# Designing an antibody Fv against a DUF2442 protein

The target is a DUF2442 domain-containing protein, or possibly one domain of it.

Target sequence: MYLAIMNVKPLIDYQLLLTFENGEKRIFDMKPYLDKGIFKELKDEKKFKSVRVSFDSIEWCNQADIDPEVLYEKSVKYSLQ

Starting Fv: VH: QVQLQESGPGLVKPSETLSLTCTVSGFSHSNLIIHWVRQAPGKGLEWLGVIGRNGRKKYNTPFTSRLTISVDTSKNQFSLKLSSVTAADTAVYYCARARTRILEHWGQGTLVTVSS VL: EIVLTQSPDFQSVTPKEKVTITCRASQSIISSLHWYQQKPDQSPKLLIKHASTLMSGIPSRFSGSGSGTDFTLTINSLEAEDAATYYCQQTVIRPRTFGQGTKLEIK

Modelled complex:
């Protein structure tokens, strides 16, 4: 399902709080990606925290990004409870 | 139903500036993202850059000194300017609309020849 | 920059045969690999996104597989209209890069 990213907040333990264009908030875990390709650089916490909304998704300072469909499909609902 | 149409001069002299326009219609999303890609005759595809409707843009590294991509939101027109052209810049130039960072809709392309 | 290397560069094929095209990335792109078809004098057309997801309206004889660095586009029973050049593209990092292309011709 395609939903653009409206906001991203880096959390502890390499997690991301994502807000999608439909208002949903979801948690995306980056840990499964940290041993793969360009994403290895994001083990550096300063680089991980550089994440920002870019175009319809997110990007880091090293120019890596992730497709918004992947972000939605591989994330879990954010629960305040 | 998204339609993209490139337009431009067809022939440009060496050292001058290549200037193209992409007009976009038939879209229903506010987050319009346009990529420029070129293809030299008989060669592969080369990504030039991307621009969002809000004017945020990124260029492929070799082109950062010569390439300008812009948008006129009142006309839904996207523009490309490439300065100081040489014969190596002869190509078909495409604009393409990305919806998932993937180029779903392409214009039909416009050939630009750089020749004296 | 991530380099994508396709194989073969060119293949002459017979209708109804199974055709396999490969794309190898210089580093892991996970599954952010997409396939395009370009027929002579036409714009590229997106066939497969995210390595294996077939786009709406694309015939089921097309399929994609792979992850990490090695990816495959398969045409299970080639049709004459499948004569085209095929390109892979990665979207894990900017600049977006394409493979050099694989041209299929009918024998």
């Amino acid at each position: 399902m395609y939903l653009a990213i409206m906001n991203v907040k880096p959390l502890i333990d390499y997690q991301l709080l994502l807000t999608f264009e439909n208002g949903e908030k979801r948690i995306f875990d980056m840990k499964p990606y940290l041993d793969k390709g360009i994403f290895k650089e994001l083990k550096d916490e300063k680089k991980f925290k550089s994440v920002r909304v870019s175009f319809d998704s997110i990007e880091w300072c090293n120019q890596a990004d992730i497709d918004p469909e992947v972000l939605y499909e591989k994330s879990v609902k954010y629960s305040l409870q | 139903q998204v339609q993209l149409q490139e337009s431009g001069p067809g022939l440009v002299k060496p050292s001058e500036t290549l200037s193209l326009t992409c007009t976009v219609s038939g879209f229903s999303h506010s987050n319009l993202i346009i990529h420029w890609v070129r293809q030299a005759p008989g060669k592969g595809l080369e990504w030039l850059g991307v621009i969002g409707r809000n004017g945020r843009k990124k260029y492929n590294t070799p082109f950062t000194s010569r390439l300008t991509i812009s948008v006129d939101t009142s006309k839904n027109q996207f523009s490309l300017k490439l300065s100081s052209v040489t014969a190596a810049d002869t190509a078909v130039y495409y604009c393409a609309r990305a919806r998932t960072r993937i180029l779903e809709h392409w214009g039909q392309g416009t050939l630009v020849t750089v020749s004296s | 920059e991530i380099v994508l290397t396709q194989s073969p560069d060119f293949q002459s094929v017979t209708p109804k045969e199974k055709v396999t095209i490969t794309c190898r990335a210089s580093q892991s792109i996970i599954s952010s690999l997409h396939w395009y078809q370009q027929k002579p004098d036409q714009s590229p057309k997106l066939l497969i996104k995210h390595a294996s997801t077939l786009m709406s309206g694309i015939p089921s004889r097309f399929s994609g597989s792979g992850s990490g660095t090695d990816f495959t586009l398969t045409i299970n029973s080639l049709e004459a209209e499948d004569a085209a050049t095929y390109y892979c593209q990665q979207t894990v990092i900017r600049p977006r890069t394409f493979g050099q292309g694989t041209k299929l011709e009918i024998k």

The site consists mostly of loops, including target S54 to E59 and N62 to D67, along with helix residues such as Y33, F39 and E69. It offers both aromatic rings and acidic side chains.

Binder residues are marked heavy or light, and numbering runs sequentially along each chain. Each round tests swaps on the incumbent, the best design so far. All structures are modelled, so read every effect on binding as a prediction rather than a measurement.

## Round 1: CDR-H2 and CDR-H3

Problem: Do heavy R56->N and T100->M improve predicted binding over the starting design?

Solution: No, they are a step backward, and the start remains the incumbent. Heavy N56 still meets target F55 but loses arginine's hydrogen bond to S54 and salt bridge to E59. Heavy M100 keeps target Y2 and E69, adding P68 and a backbone hydrogen bond to D56. The cost cannot be assigned to either swap alone.

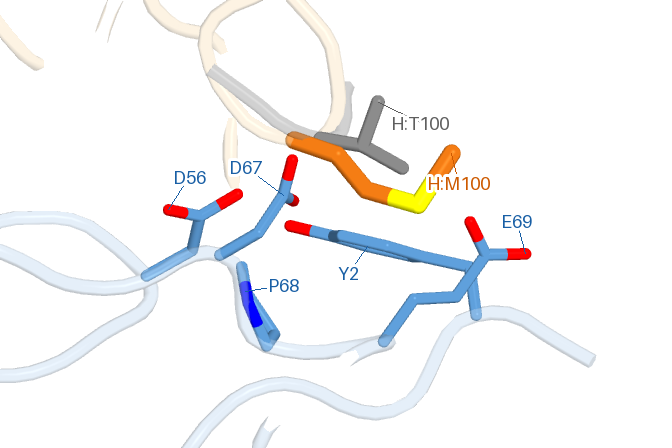
Heavy T100->M beside target Y2, D56, P68 and E69, with the old side chain gray, the new one orange and target residues blue. These views use one predicted model apiece and draw its polar contacts as dashes; the text goes by what most predictions agree on, which may be fewer bonds.

## Round 2: CDR-H2

Problem: Pick the word for predicted binding after heavy R56->I: stronger or weaker?

Solution: Neither; it is about equal, so the incumbent stays. Isoleucine retains target F55 and gives up the bonds to S54 and E59. It also removes a positive charge near target R52, which may offset those losses.

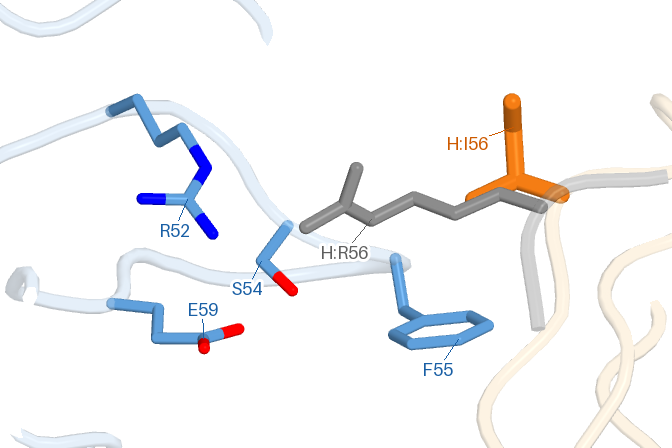
Heavy R56->I with target R52, S54, F55 and E59.

## Round 3: CDR-H1

Problem: Is heavy N31->T a gain, a loss or neutral for modelled binding?

Solution: Neutral, and the swap is not kept. Asparagine rests against target D56, whereas threonine only grazes Y2 and A4. The asparagine contact appears to contribute little.

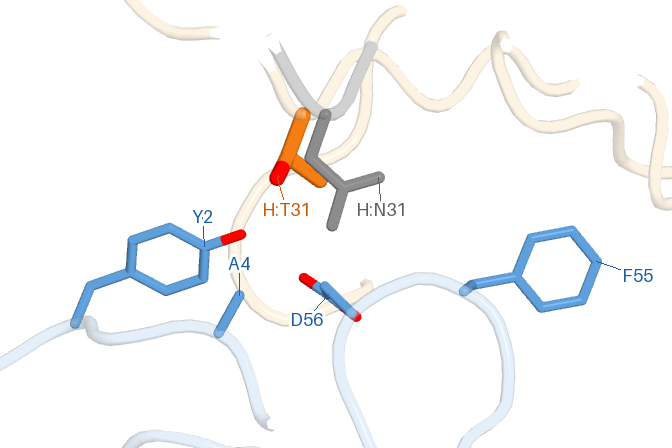
Heavy N31->T with target Y2, A4, F55 and D56.

## Round 4: CDR-H3

Problem: Would you expect heavy R99->I to destabilise the complex?

Solution: No, the complex is predicted to be stabilised, and the swap is kept. Both residues lie against target Y2, although the backbone hydrogen bond to it disappears. A compact hydrophobic side chain may suit the ring better than a flexible, charged one.

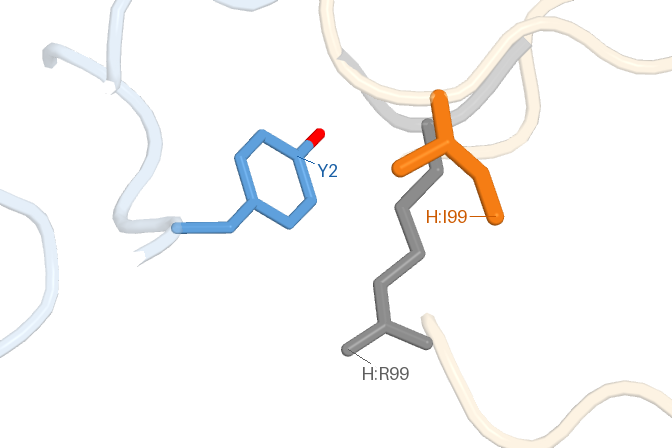
Heavy R99->I with target Y2.

## Round 5: CDR-L3

Problem: Is light V92->A a predicted improvement over the incumbent?

Solution: No, it is a large step backward and is dropped. Valine sits against target F39 and shares a backbone hydrogen bond with D65. Alanine loses both, and heavy R56 also loses its bonds to target S54 and E59. Valine's branched bulk probably helps seat the loop for backbone pairing.

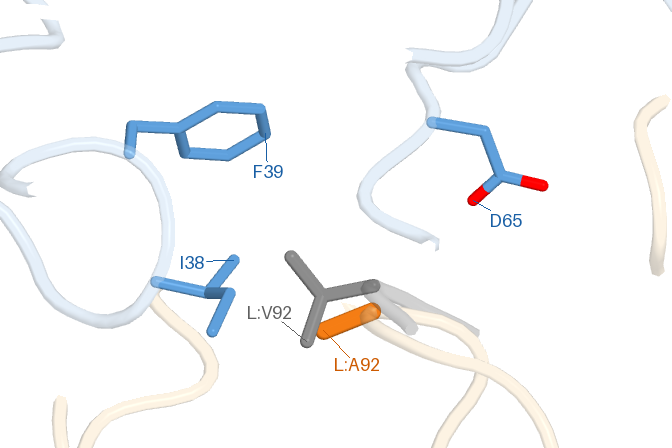
Light V92->A with target I38, F39 and D65.

## Round 6: CDR-L3

Problem: Is computed binding stronger or weaker with light R96->W?

Solution: Much weaker, so arginine stays. Its salt bridge to target D65 gives way to a glancing touch from tryptophan, which cannot balance the acid's charge. That probably explains much of the loss, though heavy R56 also parts from target S54 and E59.

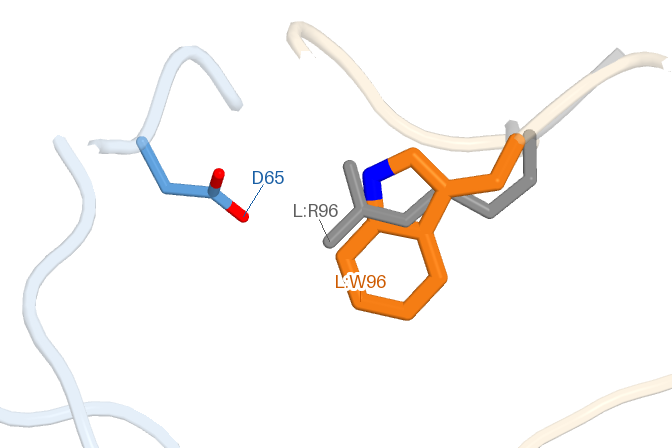
Light R96->W with target D65.

## Round 7: CDR-H1

Problem: Label heavy N31->D with I33->D as a predicted gain, loss or neutral change.

Solution: A large loss, and neither swap is kept. Heavy N31 only brushes the target in the incumbent, and aspartate there finds no lasting contact. Heavy I33 lies against target F55 and D56; its replacement keeps F55 but brings a negative charge close to D56. Repulsion is a plausible cause, though the swaps are not tested separately.

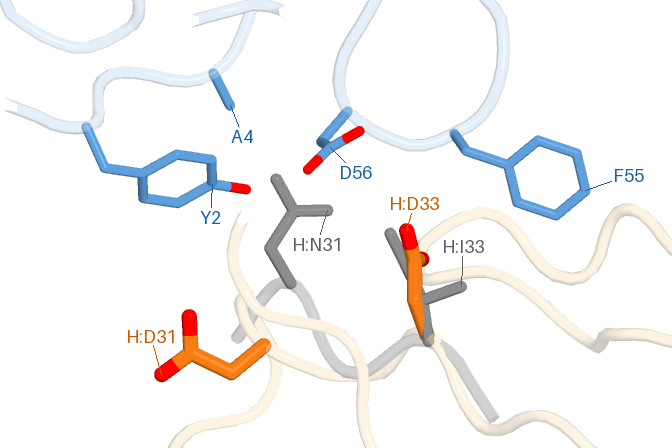
Heavy N31->D and I33->D with target Y2, A4, F55 and D56.

## Round 8: CDR-L3

Problem: Would you expect light T91->N to destabilise the complex?

Solution: Yes, the modelled complex is destabilised, and the incumbent stands. Threonine skims target D65, while asparagine hydrogen-bonds to D67. Heavy R101 trades target I66 for S54, D56 and S57, and heavy R56 and K58 lose hydrogen bonds. This rearrangement may cost more than the new bonds return.

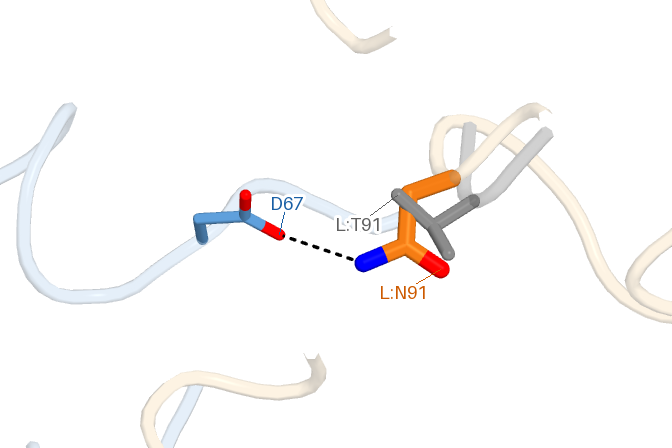
Light T91->N with target D67.

## Round 9: CDR-H2

Problem: Does heavy V50->L improve on the incumbent's predicted binding?

Solution: No, it is a major step backward, so valine stays. Both side chains meet target F55, but with leucine, heavy R56 loses its bonds to target S54 and E59, and heavy K58 its bond to target Q63. New contacts form elsewhere without rescuing the design. The longer side chain may crowd the ring and shift the interface.

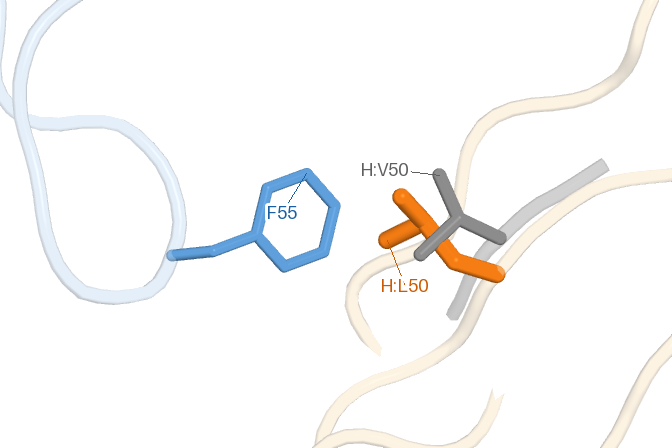
Heavy V50->L with target F55.

## Round 10: CDR-H2 and CDR-L3

Problem: Pick the word for modelled binding with heavy R56->E and light I93->V: stronger or weaker?

Solution: Stronger, and both swaps join the incumbent. Heavy E56 turns a like-charge pairing with target R52 into a salt bridge and hydrogen-bonds to the F55 backbone, though target E59 changes from a partner into a like-charged neighbour. Light V93 keeps target Q63 and exchanges I38 for A64. Either swap, or both, could supply the benefit.

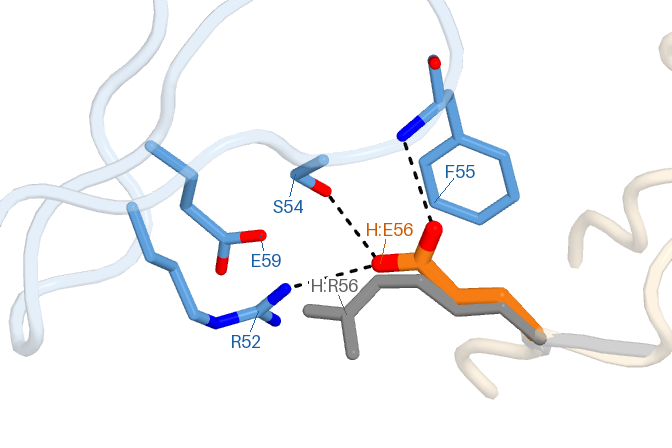
Heavy R56->E with target R52, S54, F55 and E59.

## Round 11: CDR-L3

Problem: Is light R94->W a gain, a loss or neutral for computed binding?

Solution: A gain, and it is carried forward. Arginine's salt bridges to target E59 and D65 vanish, but tryptophan lies against both residues as well as F55 and Q63, and the backbone bond to Q63 survives. Heavy R101 also reaches target S57 and I58. The broad ring's fit seems to outweigh charge pairing here.

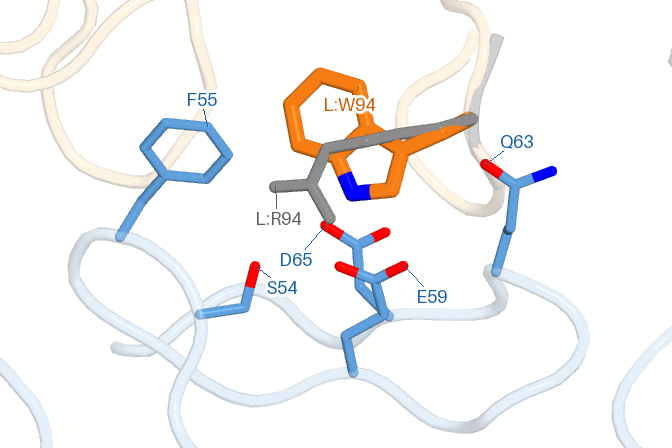
Light R94->W with target F55, E59, Q63 and D65.

## Round 12: CDR-H2 and the light framework

Problem: Would you expect heavy I51->V with light K49->R to destabilise the complex?

Solution: No, predicted stability stays about the same, and the incumbent remains. Heavy position 51 hardly reaches target F55 with either residue, and light position 49 keeps its salt bridge to target E69. Both swaps preserve the local chemistry, although heavy I99 slips off target Y2.

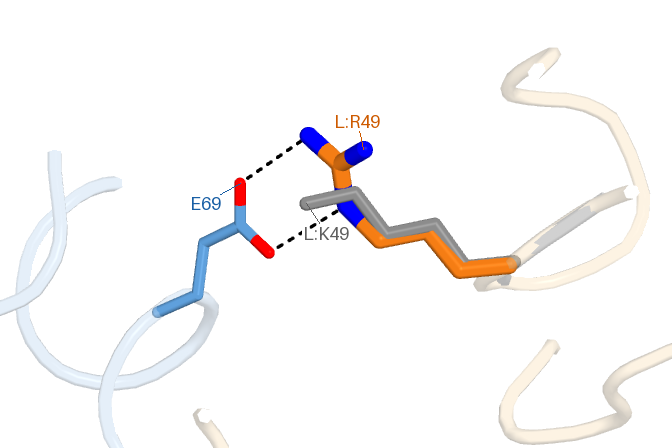
Light K49->R with target E69.

## Round 13: CDR-H1 and CDR-H3

Problem: Is heavy N31->I with T100->G a predicted improvement over the incumbent?

Solution: Yes, an improvement, and both are kept. Heavy N31, by now hydrogen-bonded to target E21, becomes an isoleucine resting on target D56. Glycine gives up threonine's contacts with target Y2, P68 and E69 and bonds to D56 through its backbone. Heavy R101 gains hydrogen bonds to target S54 and D67, while light H50 loses its own to D67. Glycine may let the loop settle closer, but the credit belongs to the pair.

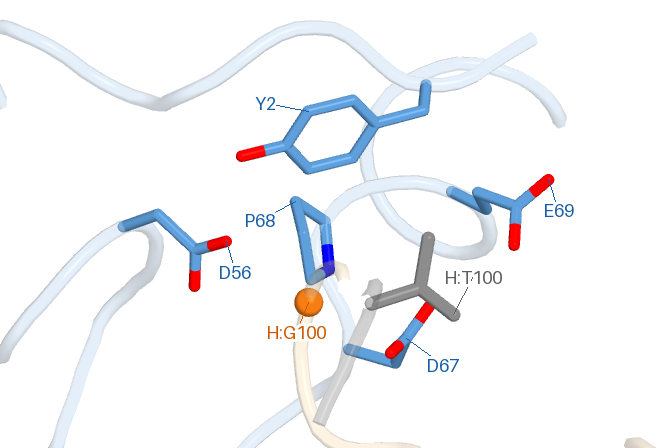
Heavy T100->G with target Y2, D56, D67, P68 and E69.

## Round 14: CDR-H1 and CDR-H3

Problem: Is predicted binding stronger or weaker with heavy I33->S and I99->V?

Solution: Neither; it is about equal, and the pair is set aside. Heavy S33 keeps target F55 but loses D56, and heavy V99 still meets target Y2. Smaller, uncharged residues seem tolerated, which supports charge as the trouble in round 7.

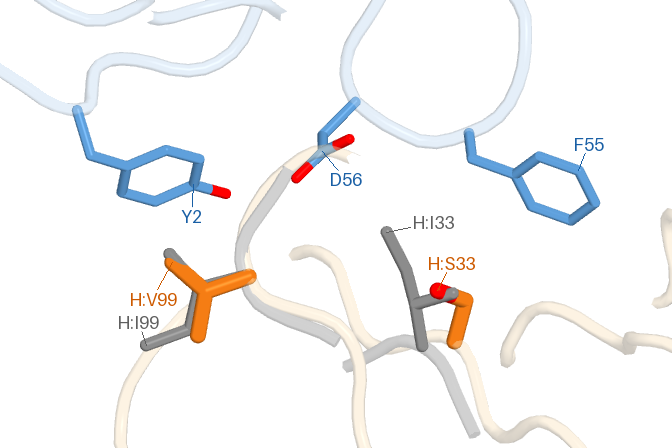
Heavy I33->S and I99->V with target Y2, F55 and D56.

## Round 15: CDR-H2

Problem: Label heavy E56->Q as gain, loss or neutral for modelled binding.

Solution: Neutral, so glutamate stays. In this incumbent, heavy E56 no longer bridges to target R52. Glutamine preserves its contacts with target S54 and F55, including the bond to the F55 backbone, and gains a hydrogen bond to S54 as heavy R101 loses one. A negative charge appears unnecessary here.

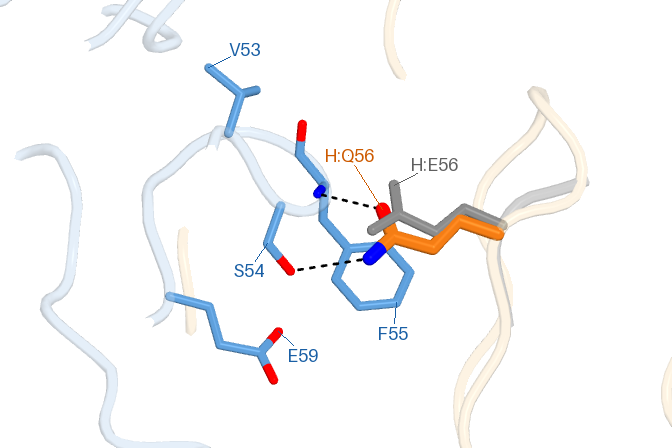
Heavy E56->Q with target V53, S54, F55 and E59.

## What this target wants

The best design comes from round 13 and is predicted to bind far better than the start. It carries heavy N31->I, R56->E, R99->I and T100->G, with light I93->V and R94->W.

Final Fv: VH: QVQLQESGPGLVKPSETLSLTCTVSGFSHSILIIHWVRQAPGKGLEWLGVIGRNGEKKYNTPFTSRLTISVDTSKNQFSLKLSSVTAADTAVYYCARAIGRILEHWGQGTLVTVSS VL: EIVLTQSPDFQSVTPKEKVTITCRASQSIISSLHWYQQKPDQSPKLLIKHASTLMSGIPSRFSGSGSGTDFTLTINSLEAEDAATYYCQQTVVWPRTFGQGTKLEIK

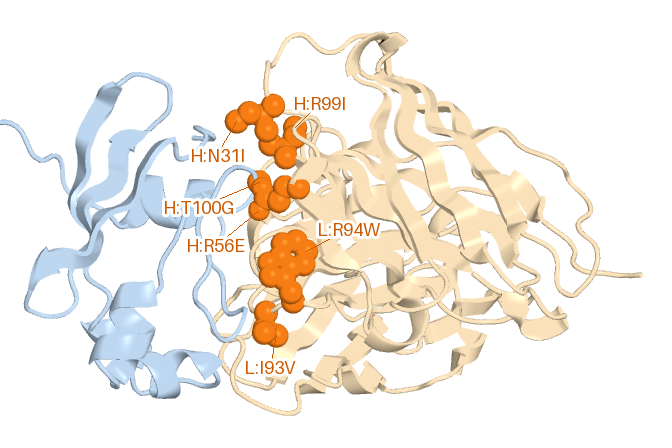
The whole final complex, with the target pale blue, the binder pale orange and side chains that differ from the start as orange spheres.

The predictions favor well-fitted hydrophobic side chains against the target's rings. Heavy V50, heavy I33 and light W94 surround target F55, light V92 and I30 meet target F39, and heavy I99 covers target Y2.

They also favor a positive charge at light 96, facing target D65. In the final model, heavy R101 pairs with target D56 and D65, and light K49 with target E69, though no round removes either charge. Heavy 56 accepts varied chemistry. Isoleucine at heavy 31 with glycine at heavy 100 is favored as a pair, as is heavy E56 with light V93.

The models argue against shrinking light V92, enlarging heavy V50, putting asparagine at light 91, or placing acids at heavy 31 and 33 together. Tryptophan in place of arginine is favored at light 94 and strongly disfavored at light 96, so judge each salt bridge by its surroundings.